# Fitting an antibody to a HicB family protein

The site on this HicB family protein from Bacillota mixes nonpolar side chains with acids and amides across helices and strands. An antibody must cover the nonpolar patches without stranding polar groups away from water or a bonding partner.

Target sequence: MMKLFYPAVFEKEEDGRYFVYFPDIEGCNTQGDTIDQAYEMAFDALGLVLSHYKDNNIEIPTPSEPKSIELSDNQVAVIVQFDMLEYQKKYESKAVKKTLTIPSWLNELAIEQNINFSQVLQDALMNKVNM

Starting antibody Fv: VH: EVQLVQSGAEVKKPGESLKISCKGSGYPSALSAIGWVRQMPGKGLEWMGIILPGYSLIRYSPSFQGQVTISADKSITTAYLQWSSLKASDTAMYYCARSLGFSPFDYWGQGTLVTVSS VL: DIVMTQTPLSSPVTLGQPASISCRSSQSLLRSNGINYLSWLQQRPGQPPRLLIYDASKRFSGVPDRFSGSGAGTDFTLKISRVEAEDVGVYYCMQYYSSSSTFGGGTKVEIK

Here is the predicted structure of the unmutated complex.
Amino acid sequence: MMKLFYPAVFEKEEDGRYFVYFPDIEGCNTQGDTIDQAYEMAFDALGLVLSHYKDNNIEIPTPSEPKSIELSDNQVAVIVQFDMLEYQKKYESKAVKKTLTIPSWLNELAIEQNINFSQVLQDALMNKVNM
Amino acid sequence: EVQLVQSGAEVKKPGESLKISCKGSGYPSALSAIGWVRQMPGKGLEWMGIILPGYSLIRYSPSFQGQVTISADKSITTAYLQWSSLKASDTAMYYCARSLGFSPFDYWGQGTLVTVSS
Amino acid sequence: DIVMTQTPLSSPVTLGQPASISCRSSQSLLRSNGINYLSWLQQRPGQPPRLLIYDASKRFSGVPDRFSGSGAGTDFTLKISRVEAEDVGVYYCMQYYSSSSTFGGGTKVEIK
């Protein structure tokens, strides 16, 4: 399972609130009244944008090294983890139909043994993606 | 496709309460921000406020702070704009618009015309 | 609050000729990531606004290439290279730099 770690820049504004952006992910911005809330919002924003990238076959950006990010006095870099599978399990849990082909001899044997095709496929896919 | 559908036009009297709605579809709306914009007859656009992803953060323009209430029901992906006591000066077109965090408003609702007159 | 000032208030344009709209902010909209947090919206008569340009210069999906945005910091420009009849309407700049966004006063583009 792929886990990626992106630096986020937390910028403290004059009114004490935080603006957050991800240097590597264009358009991924959020905010919060406190640093704790800003982090929660950043985690959700990162998940949303990268899930969109995966769904549309857009290349996932390579995370920058935190040291390479130039920061102003009112900024701090915070590392935010992205785990695609955990995000999808939390917010996007929906069965989908897939049309597949298998050899007729295998299909007949599986039917004769009352094998649950969906369950077998799920177990195999989960093993393949290291769950 | 992303769609924002607003509740229908309202004709009200001064002093009455009102709650108008903006229902989103075509995206994981629990994580999208919804902003509200007022346009008085013949006038420009006024940013009223925004409710952010997860519906845990609300921002108001200083001009509208305390004048309206922005809220949401994420179980039905709907944002609301509410007045406790309408004034004739609240007569305007009200738009909702979507944002992915503090990004530009990329999709807009059709508008809800609110007319407040005696 | 960040004040957004648009000029001109009205821009009558001959069909097929260029139009240029200016927006000035009371403070820089440029953050350290190199992005200017400014968008341009179009509102045709009787219609809701629609996004044309974001991040000062990026064209939104489905927007014709005759629309372009430029500028940085406090000074921004929207250009229409060849005005068409359907371009009649009011154009607004909007900053999303701060947690409280603001619009410019609008510029009416009309055919003379």
């Amino acid at each position: 399972m792929m886990k990626l770690f992106y630096p986020a820049v937390f910028e403290k504004e004059e009114d004490g609130r935080y603006f957050v952006y991800f240097p590597d992910i264009e358009g991924c911005n959020t905010q919060g009244d406190t640093i704790d809330q800003a982090y929660e919002m950043a985690f959700d924003a990162l998940g949303l944008v990268l899930s969109h990238y995966k769904d549309n076959n857009i290349e996932i950006p390579t995370p920058s090294e935190p040291k390479s990010i130039e920061l102003s006095d009112n900024q701090v870099a915070v590392i935010v983890q992205f785990d695609m599978l955990e995000y999808q399990k939390k917010y996007e849990s929906k069965a989908v139909k897939k049309t597949l082909t298998i050899p007729s001899w295998l299909n007949e044997l599986a039917i004769e043994q009352n094998i649950n095709f969906s369950q077998v496929l799920q177990d195999a896919l989960m093993n393949k993606v290291n769950m | 496709e992303v769609q924002l559908v607003q509740s229908g036009a309202e004709v009200k009297k001064p002093g009455e309460s009102l709650k108008i709605s903006c229902k989103g579809s075509g995206y994981p709306s629990a994580l999208s921000a919804i902003g509200w914009v007022r346009q008085m007859p013949g006038k420009g656009l006024e940013w009223m406020g925004i409710i952010l992803p997860g519906y845990s953060l609300i921002r108001y323009s200083p001009s509208f702070q305390g004048q309206v209430t922005i809220s949401a029901d994420k179980s039905i992906t709907t944002a609301y704009l509410q007045w406790s006591s309408l004034k004739a000066s609240d007569t305007a077109m009200y738009y909702c618009a979507r944002s992915l965090g503090f990004s530009p408003f990329d999709y807009w609702g059709q508008g809800t015309l609110v007319t407040v007159s005696s | 609050d960040i004040v957004m000032t648009q000029t001109p208030l009205s821009s009558p344009v001959t069909l097929g000729q260029p139009a240029s709209i200016s927006c000035r902010s009371s403070q820089s909209l440029l953050r350290s990531n190199g992005i200017n947090y400014l968008s341009w919206l179009q509102q045709r008569p009787g219609q809701p606004p629609r996004l044309l340009i974001y991040d000062a210069s990026k064209r939104f999906s489905g927007v014709p290439d005759r629309f372009s945005g430029s500028g940085a910091g406090t000074d921004f420009t929207l250009k229409i290279s060849r005005v068409e009849a359907e371009d009649v309407g009011v154009y607004y700049c909007m900053q999303y730099y701060s947690s409280s966004s603001t619009f410019g006063g609008g510029t009416k583009v009309e055919i003379k």

All structures and binding effects described here are computed, not measured. Numbering runs sequentially along each chain, without an antibody numbering scheme. Each candidate is compared with the parent sequence, the best design up to that point.

## 1. Heavy-chain L31I

Evaluated computationally, heavy-chain L31I in CDR-H1 helps binding. Leucine contacts target D44, L48 and Y87; isoleucine exchanges Y87 for A45. The pose shifts, and heavy-chain F102 reaches target M41. Branching nearer the backbone may fit this helical surface better. The replacement is kept.

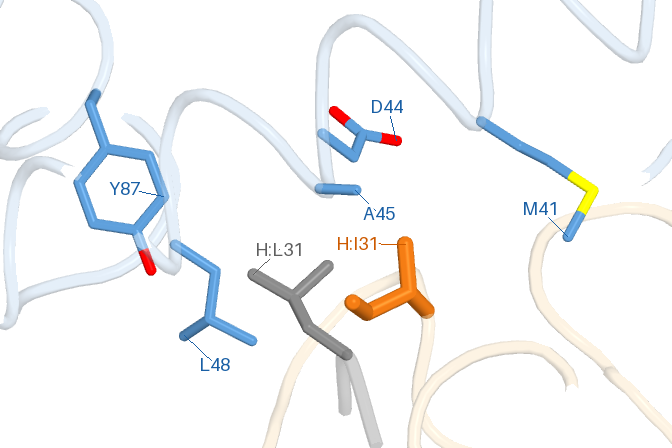
Heavy-chain L31I, old side chain gray and new orange, with target M41, D44, A45, L48 and Y87 in blue. The close-ups each come from a single predicted structure, whose polar contacts are dashed; the description keeps to bonds found in a majority of the models.

## 2. Heavy-chain L100E

With heavy-chain L100E in CDR-H3, the predicted hold on the target loosens greatly. Both side chains lie against target L48, but glutamate brings a charge to a hydrocarbon neighbor, probably shedding water without compensation. Leucine stays.

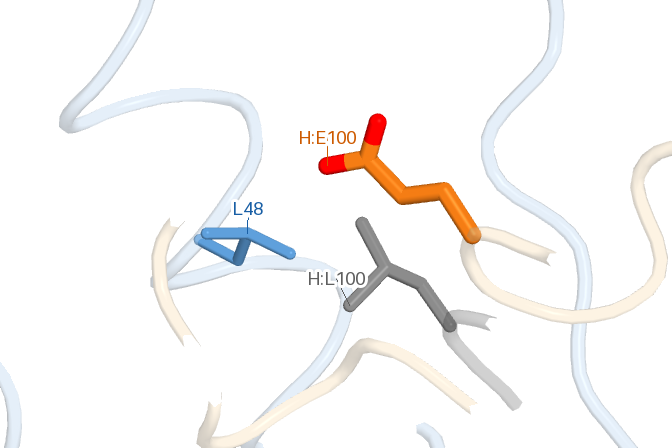
Heavy-chain L100E beside target L48.

## 3. Light-chain Y97N

The predicted outcome for light-chain Y97N in CDR-L3, relative to the parent sequence, is a loss. Tyrosine grazes target Q31, whereas asparagine makes no lasting contact and the pose shifts. The ring may help support the surrounding interface, and it is retained.

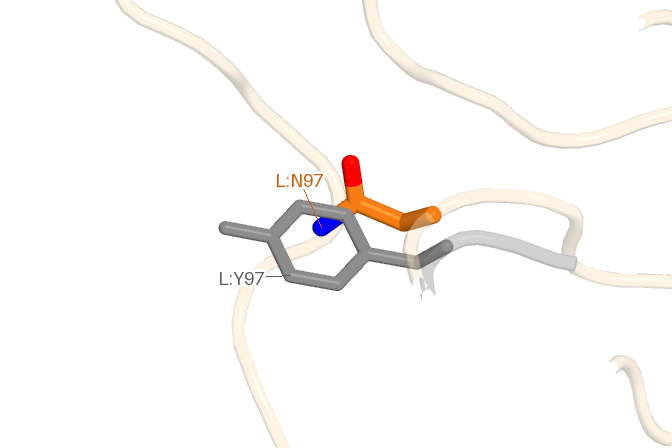
Light-chain Y97N, with no target residue near enough to draw.

## 4. Heavy-chain R59Y

Our model estimates that heavy-chain R59Y in CDR-H2 sharply diminishes binding. Arginine forms a salt bridge with target D33, while tyrosine only skims target R17, D33 and Q37. The bridge apparently outweighs any repulsion from target R17, so arginine stays.

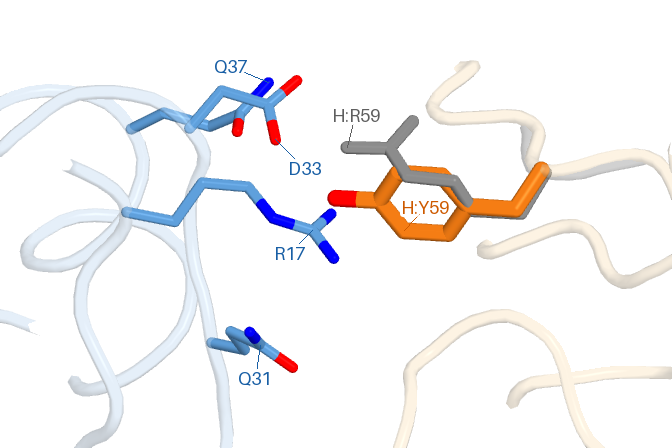
Heavy-chain R59Y with target R17, Q31, D33 and Q37, the parent overlaid on the new pose.

## 5. Light-chain S98L

If we introduce light-chain S98L in CDR-L3, we see much looser predicted binding. Serine's faint contact with target Q31 disappears, the pose shifts, and heavy-chain contacts with target M41 and A45 are lost. The small local change hardly explains the result, though the rearrangement might. The candidate is dropped.

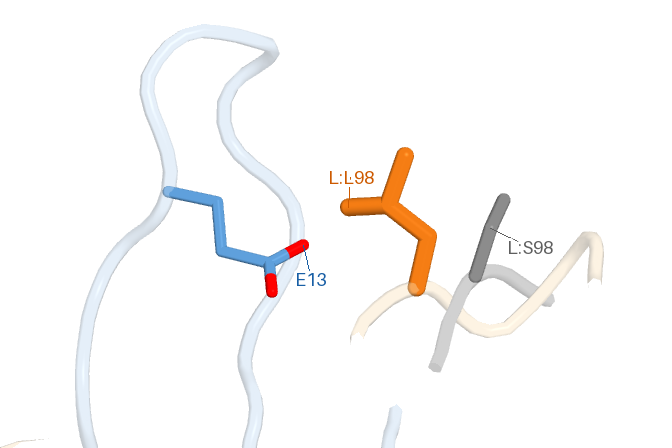
Light-chain S98L with target E13.

## 6. Heavy-chain A30P and L57F

Model output for heavy-chain A30P and L57F shows improved binding. In CDR-H1, alanine only brushes target D44, while proline rests against D44 and Y91. In CDR-H2, leucine's marginal contacts give way to phenylalanine packing against target Q37 and M41. Fuller packing plausibly offsets a lost hydrogen bond between light-chain S99 and target R17. Both replacements are kept, although their contributions cannot be separated.

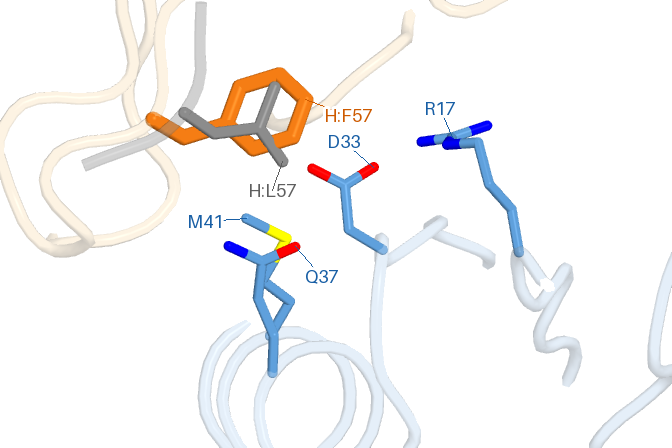
Heavy-chain L57F with target R17, D33, Q37 and M41.

## 7. Heavy-chain P28N and light-chain Y97H

Evaluated together, heavy-chain P28N in CDR-H1 and light-chain Y97H in CDR-L3 badly hurt predicted binding. The former position still grazes target Y91, and the latter keeps its backbone hydrogen bond to target Q31. Heavy-chain F102 loses target M41, but the contacts do not identify the responsible replacement. Neither is kept.

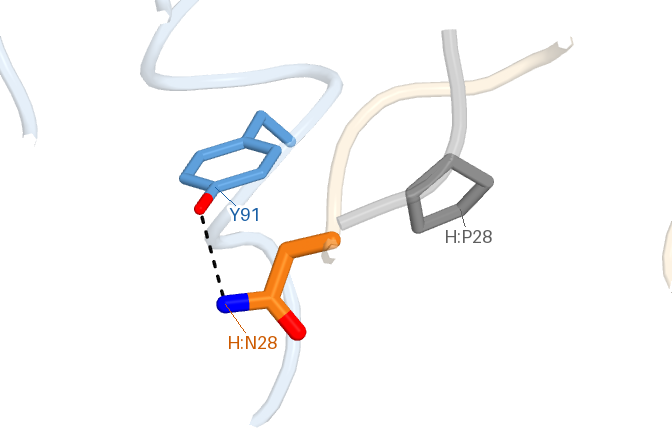
Heavy-chain P28N with target Y91, the parent overlaid on the new pose.

## 8. Light-chain Y37F

With light-chain Y37F in CDR-L1, the modelled hold tightens. The ring remains against target F19 and N29, while the hydroxyl and its hydrogen bond to N29 disappear. That bond may not repay the cost of taking the hydroxyl out of water. Phenylalanine joins the parent sequence.

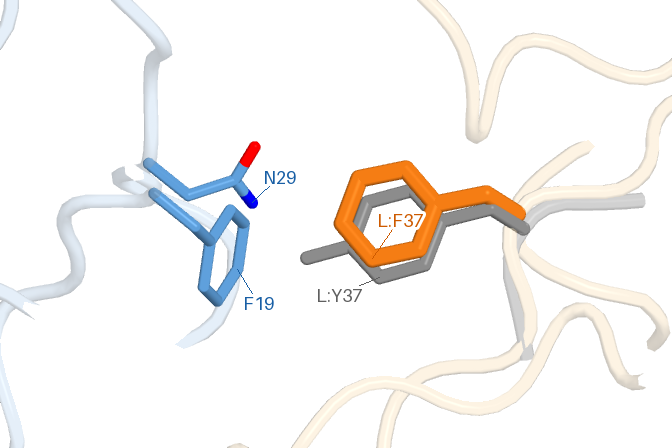
Light-chain Y37F with target F19 and N29.

## 9. Heavy-chain Y55W

Against the parent sequence, the computed outcome for heavy-chain Y55W in CDR-H2 is a large loss. Tyrosine lies against target E40 and M41 and hydrogen-bonds to D44. Tryptophan also bonds to target D44 but loses E40, and the pose shifts, separating heavy-chain P30 from target D44. The larger ring probably fits poorly, and tyrosine stays.

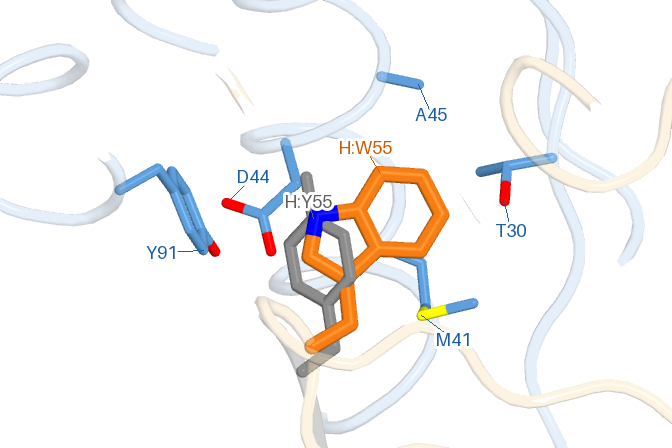
Heavy-chain Y55W with target T30, M41, D44, A45 and Y91, the parent overlaid on the new pose.

## 10. Light-chain S32Y

Our model estimates that light-chain S32Y in CDR-L1 greatly diminishes binding. Serine hydrogen-bonds to target E11 and Q75; tyrosine instead leans on target E11 and S72. Its hydroxyl presumably extends too far to reproduce those bonds. Serine is retained.

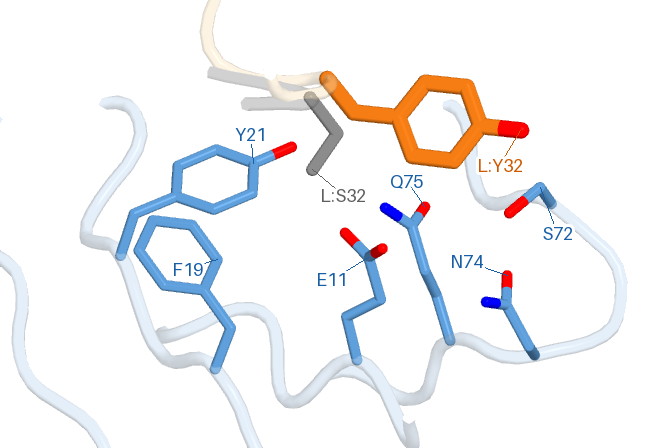
Light-chain S32Y with target E11, F19, Y21, S72, N74 and Q75.

## 11. Heavy-chain P30S and light-chain N33F

If we introduce heavy-chain P30S and light-chain N33F, predicted binding becomes far looser. In the parent, the CDR-H1 proline contacts target D44 and Y91, and the CDR-L1 asparagine contacts target F19 and Y21. The candidate cannot be placed reliably on the target, so the cause remains unresolved. Both replacements are dropped.

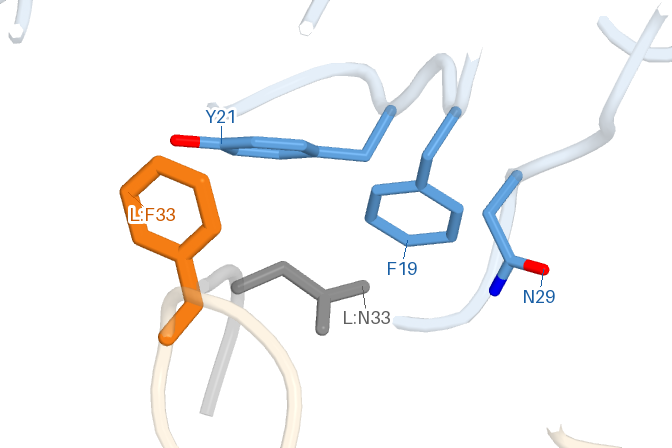
Light-chain N33F with target F19, Y21 and N29, the candidate overlaid on the parent's pose.

## 12. Heavy-chain F57Y and R59S

For heavy-chain F57Y and R59S in CDR-H2, the model reports severely impaired binding. Tyrosine preserves the contact with target M41, but serine loses the salt bridge to target D33, and the pose shifts. The missing bridge is a likely cause, as in candidate 4, though the added ring hydroxyl may contribute. Neither replacement is kept.

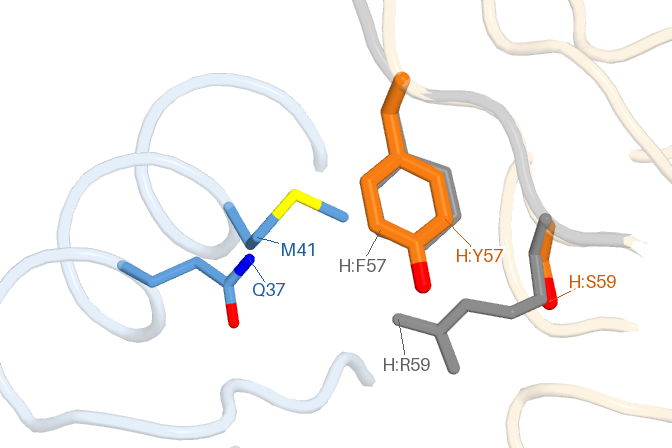
Heavy-chain F57Y and R59S with target Q37 and M41, the parent overlaid on the new pose.

## 13. Heavy-chain S29M and light-chain N33S

Evaluated as a pair, heavy-chain S29M and light-chain N33S hurt predicted binding severely. In CDR-H1, methionine loses serine's slight contacts with target L48 and Y87. In CDR-L1, the shorter side chain keeps target Y21 but loses F19. The pose also shifts, and either replacement could be responsible. The parent sequence stands.

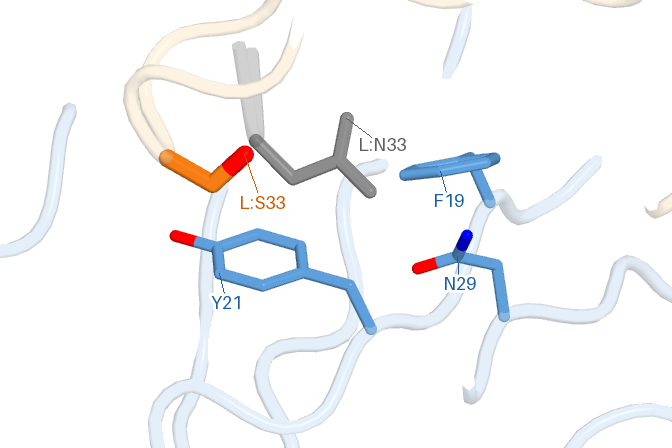
Light-chain N33S with target F19, Y21 and N29.

## 14. Heavy-chain F57S

With heavy-chain F57S, the predicted hold loosens greatly. Serine gains a hydrogen bond to target Q37 but gives up the ring's contact with target M41, which heavy-chain F102 also loses. Covering the methionine appears to matter more than adding this polar bond. Phenylalanine stays.

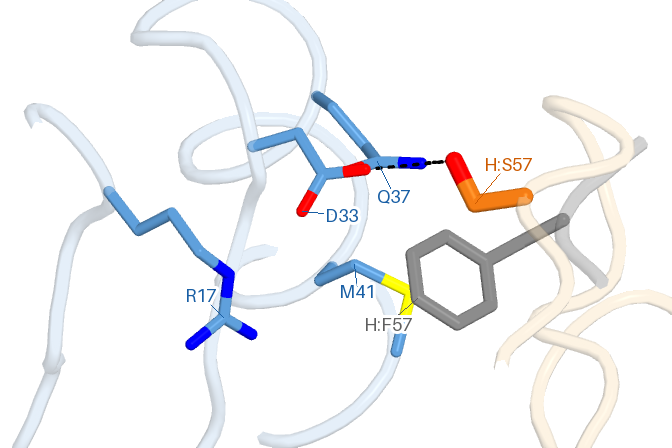
Heavy-chain F57S with target R17, D33, Q37 and M41.

## 15. Light-chain S98L

Against the current parent sequence, the predicted outcome for light-chain S98L is a wash. Serine and leucine both just reach target Q31. Unlike in candidate 5, the pose holds, suggesting that the intervening replacements make leucine tolerable. With no clear gain, serine is retained.

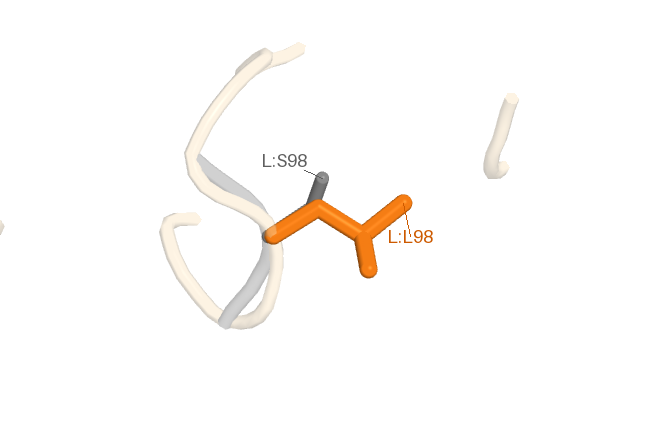
Light-chain S98L, with no target residue within drawing distance.

## 16. Light-chain R31L

Our model estimates that light-chain R31L in CDR-L1 strongly diminishes binding. Arginine forms a salt bridge with target E13 and lies against target F19. Leucine cannot supply the charge, a plausible cause, although its pose is too uncertain to interpret. Arginine stays.

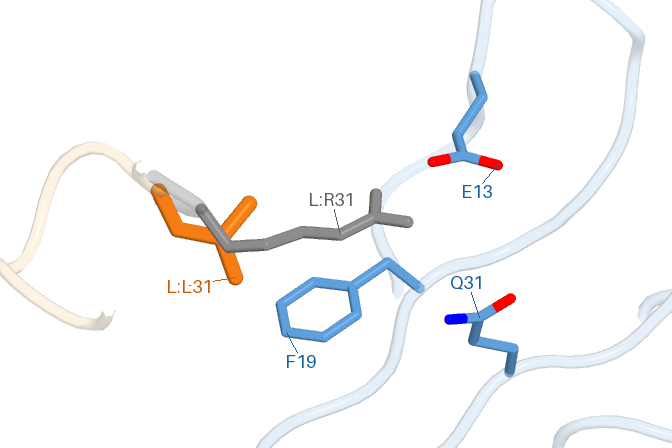
Light-chain R31L with target E13, F19 and Q31, the candidate overlaid on the parent's pose.

## 17. Heavy-chain Y55I

If we introduce heavy-chain Y55I, we see much looser computed binding. Isoleucine still contacts target E40 and M41 but cannot hydrogen-bond to D44, which heavy-chain P30 also loses. Together with candidate 9, this suggests that both shape and a hydrogen-bond donor matter here. Tyrosine is retained.

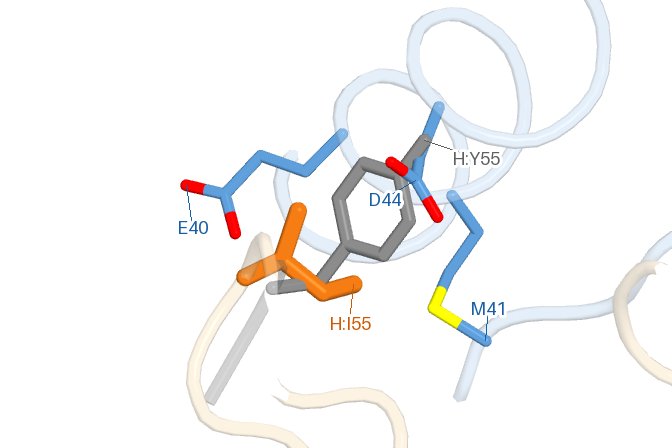
Heavy-chain Y55I with target E40, M41 and D44.

## What this target wants from a binder

The best design carries heavy-chain A30P, L31I and L57F with light-chain Y37F. It is predicted to bind far better than the starting antibody, with a confidently modelled interface.

Final sequence: VH: EVQLVQSGAEVKKPGESLKISCKGSGYPSPISAIGWVRQMPGKGLEWMGIILPGYSFIRYSPSFQGQVTISADKSITTAYLQWSSLKASDTAMYYCARSLGFSPFDYWGQGTLVTVSS VL: DIVMTQTPLSSPVTLGQPASISCRSSQSLLRSNGINFLSWLQQRPGQPPRLLIYDASKRFSGVPDRFSGSGAGTDFTLKISRVEAEDVGVYYCMQYYSSSSTFGGGTKVEIK

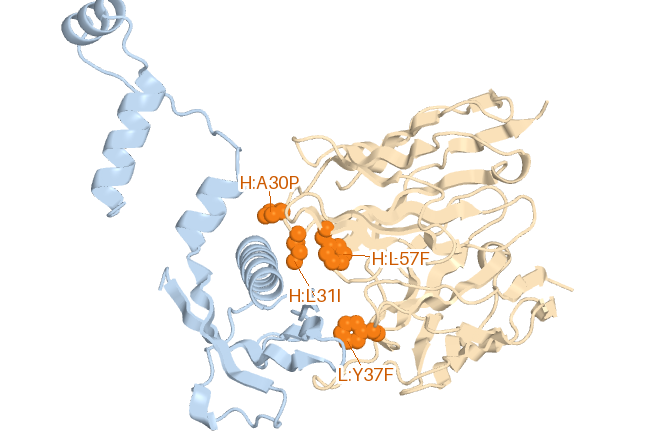
The final complex, target pale blue and antibody pale orange, with side chains that differ from the start as orange spheres.

Over the target's helices, the predictions favor closely fitted nonpolar side chains: heavy-chain I31 and L100 at target L48, and heavy-chain F57 and F102 at target M41. Heavy-chain P30 adds contact with target D44 and Y91, though its individual value is untested. Heavy-chain Y55 combines a suitably sized ring with a donor for target D44.

Elsewhere, the predictions favor arginines facing acids, with heavy-chain R59 at target D33 and light-chain R31 at target E13. Small, polar light-chain S32 suits target E11 and Q75. Light-chain N33 and F37 cover target F19, with phenylalanine preferred over tyrosine at the latter position.

The predictions argue against placing an acid beside target L48, uncovering target M41, removing either arginine, or enlarging light-chain S32 or heavy-chain Y55. Even positions with little side-chain contact, such as light-chain Y97 and S98, call for care, because replacing them can shift the whole modelled pose.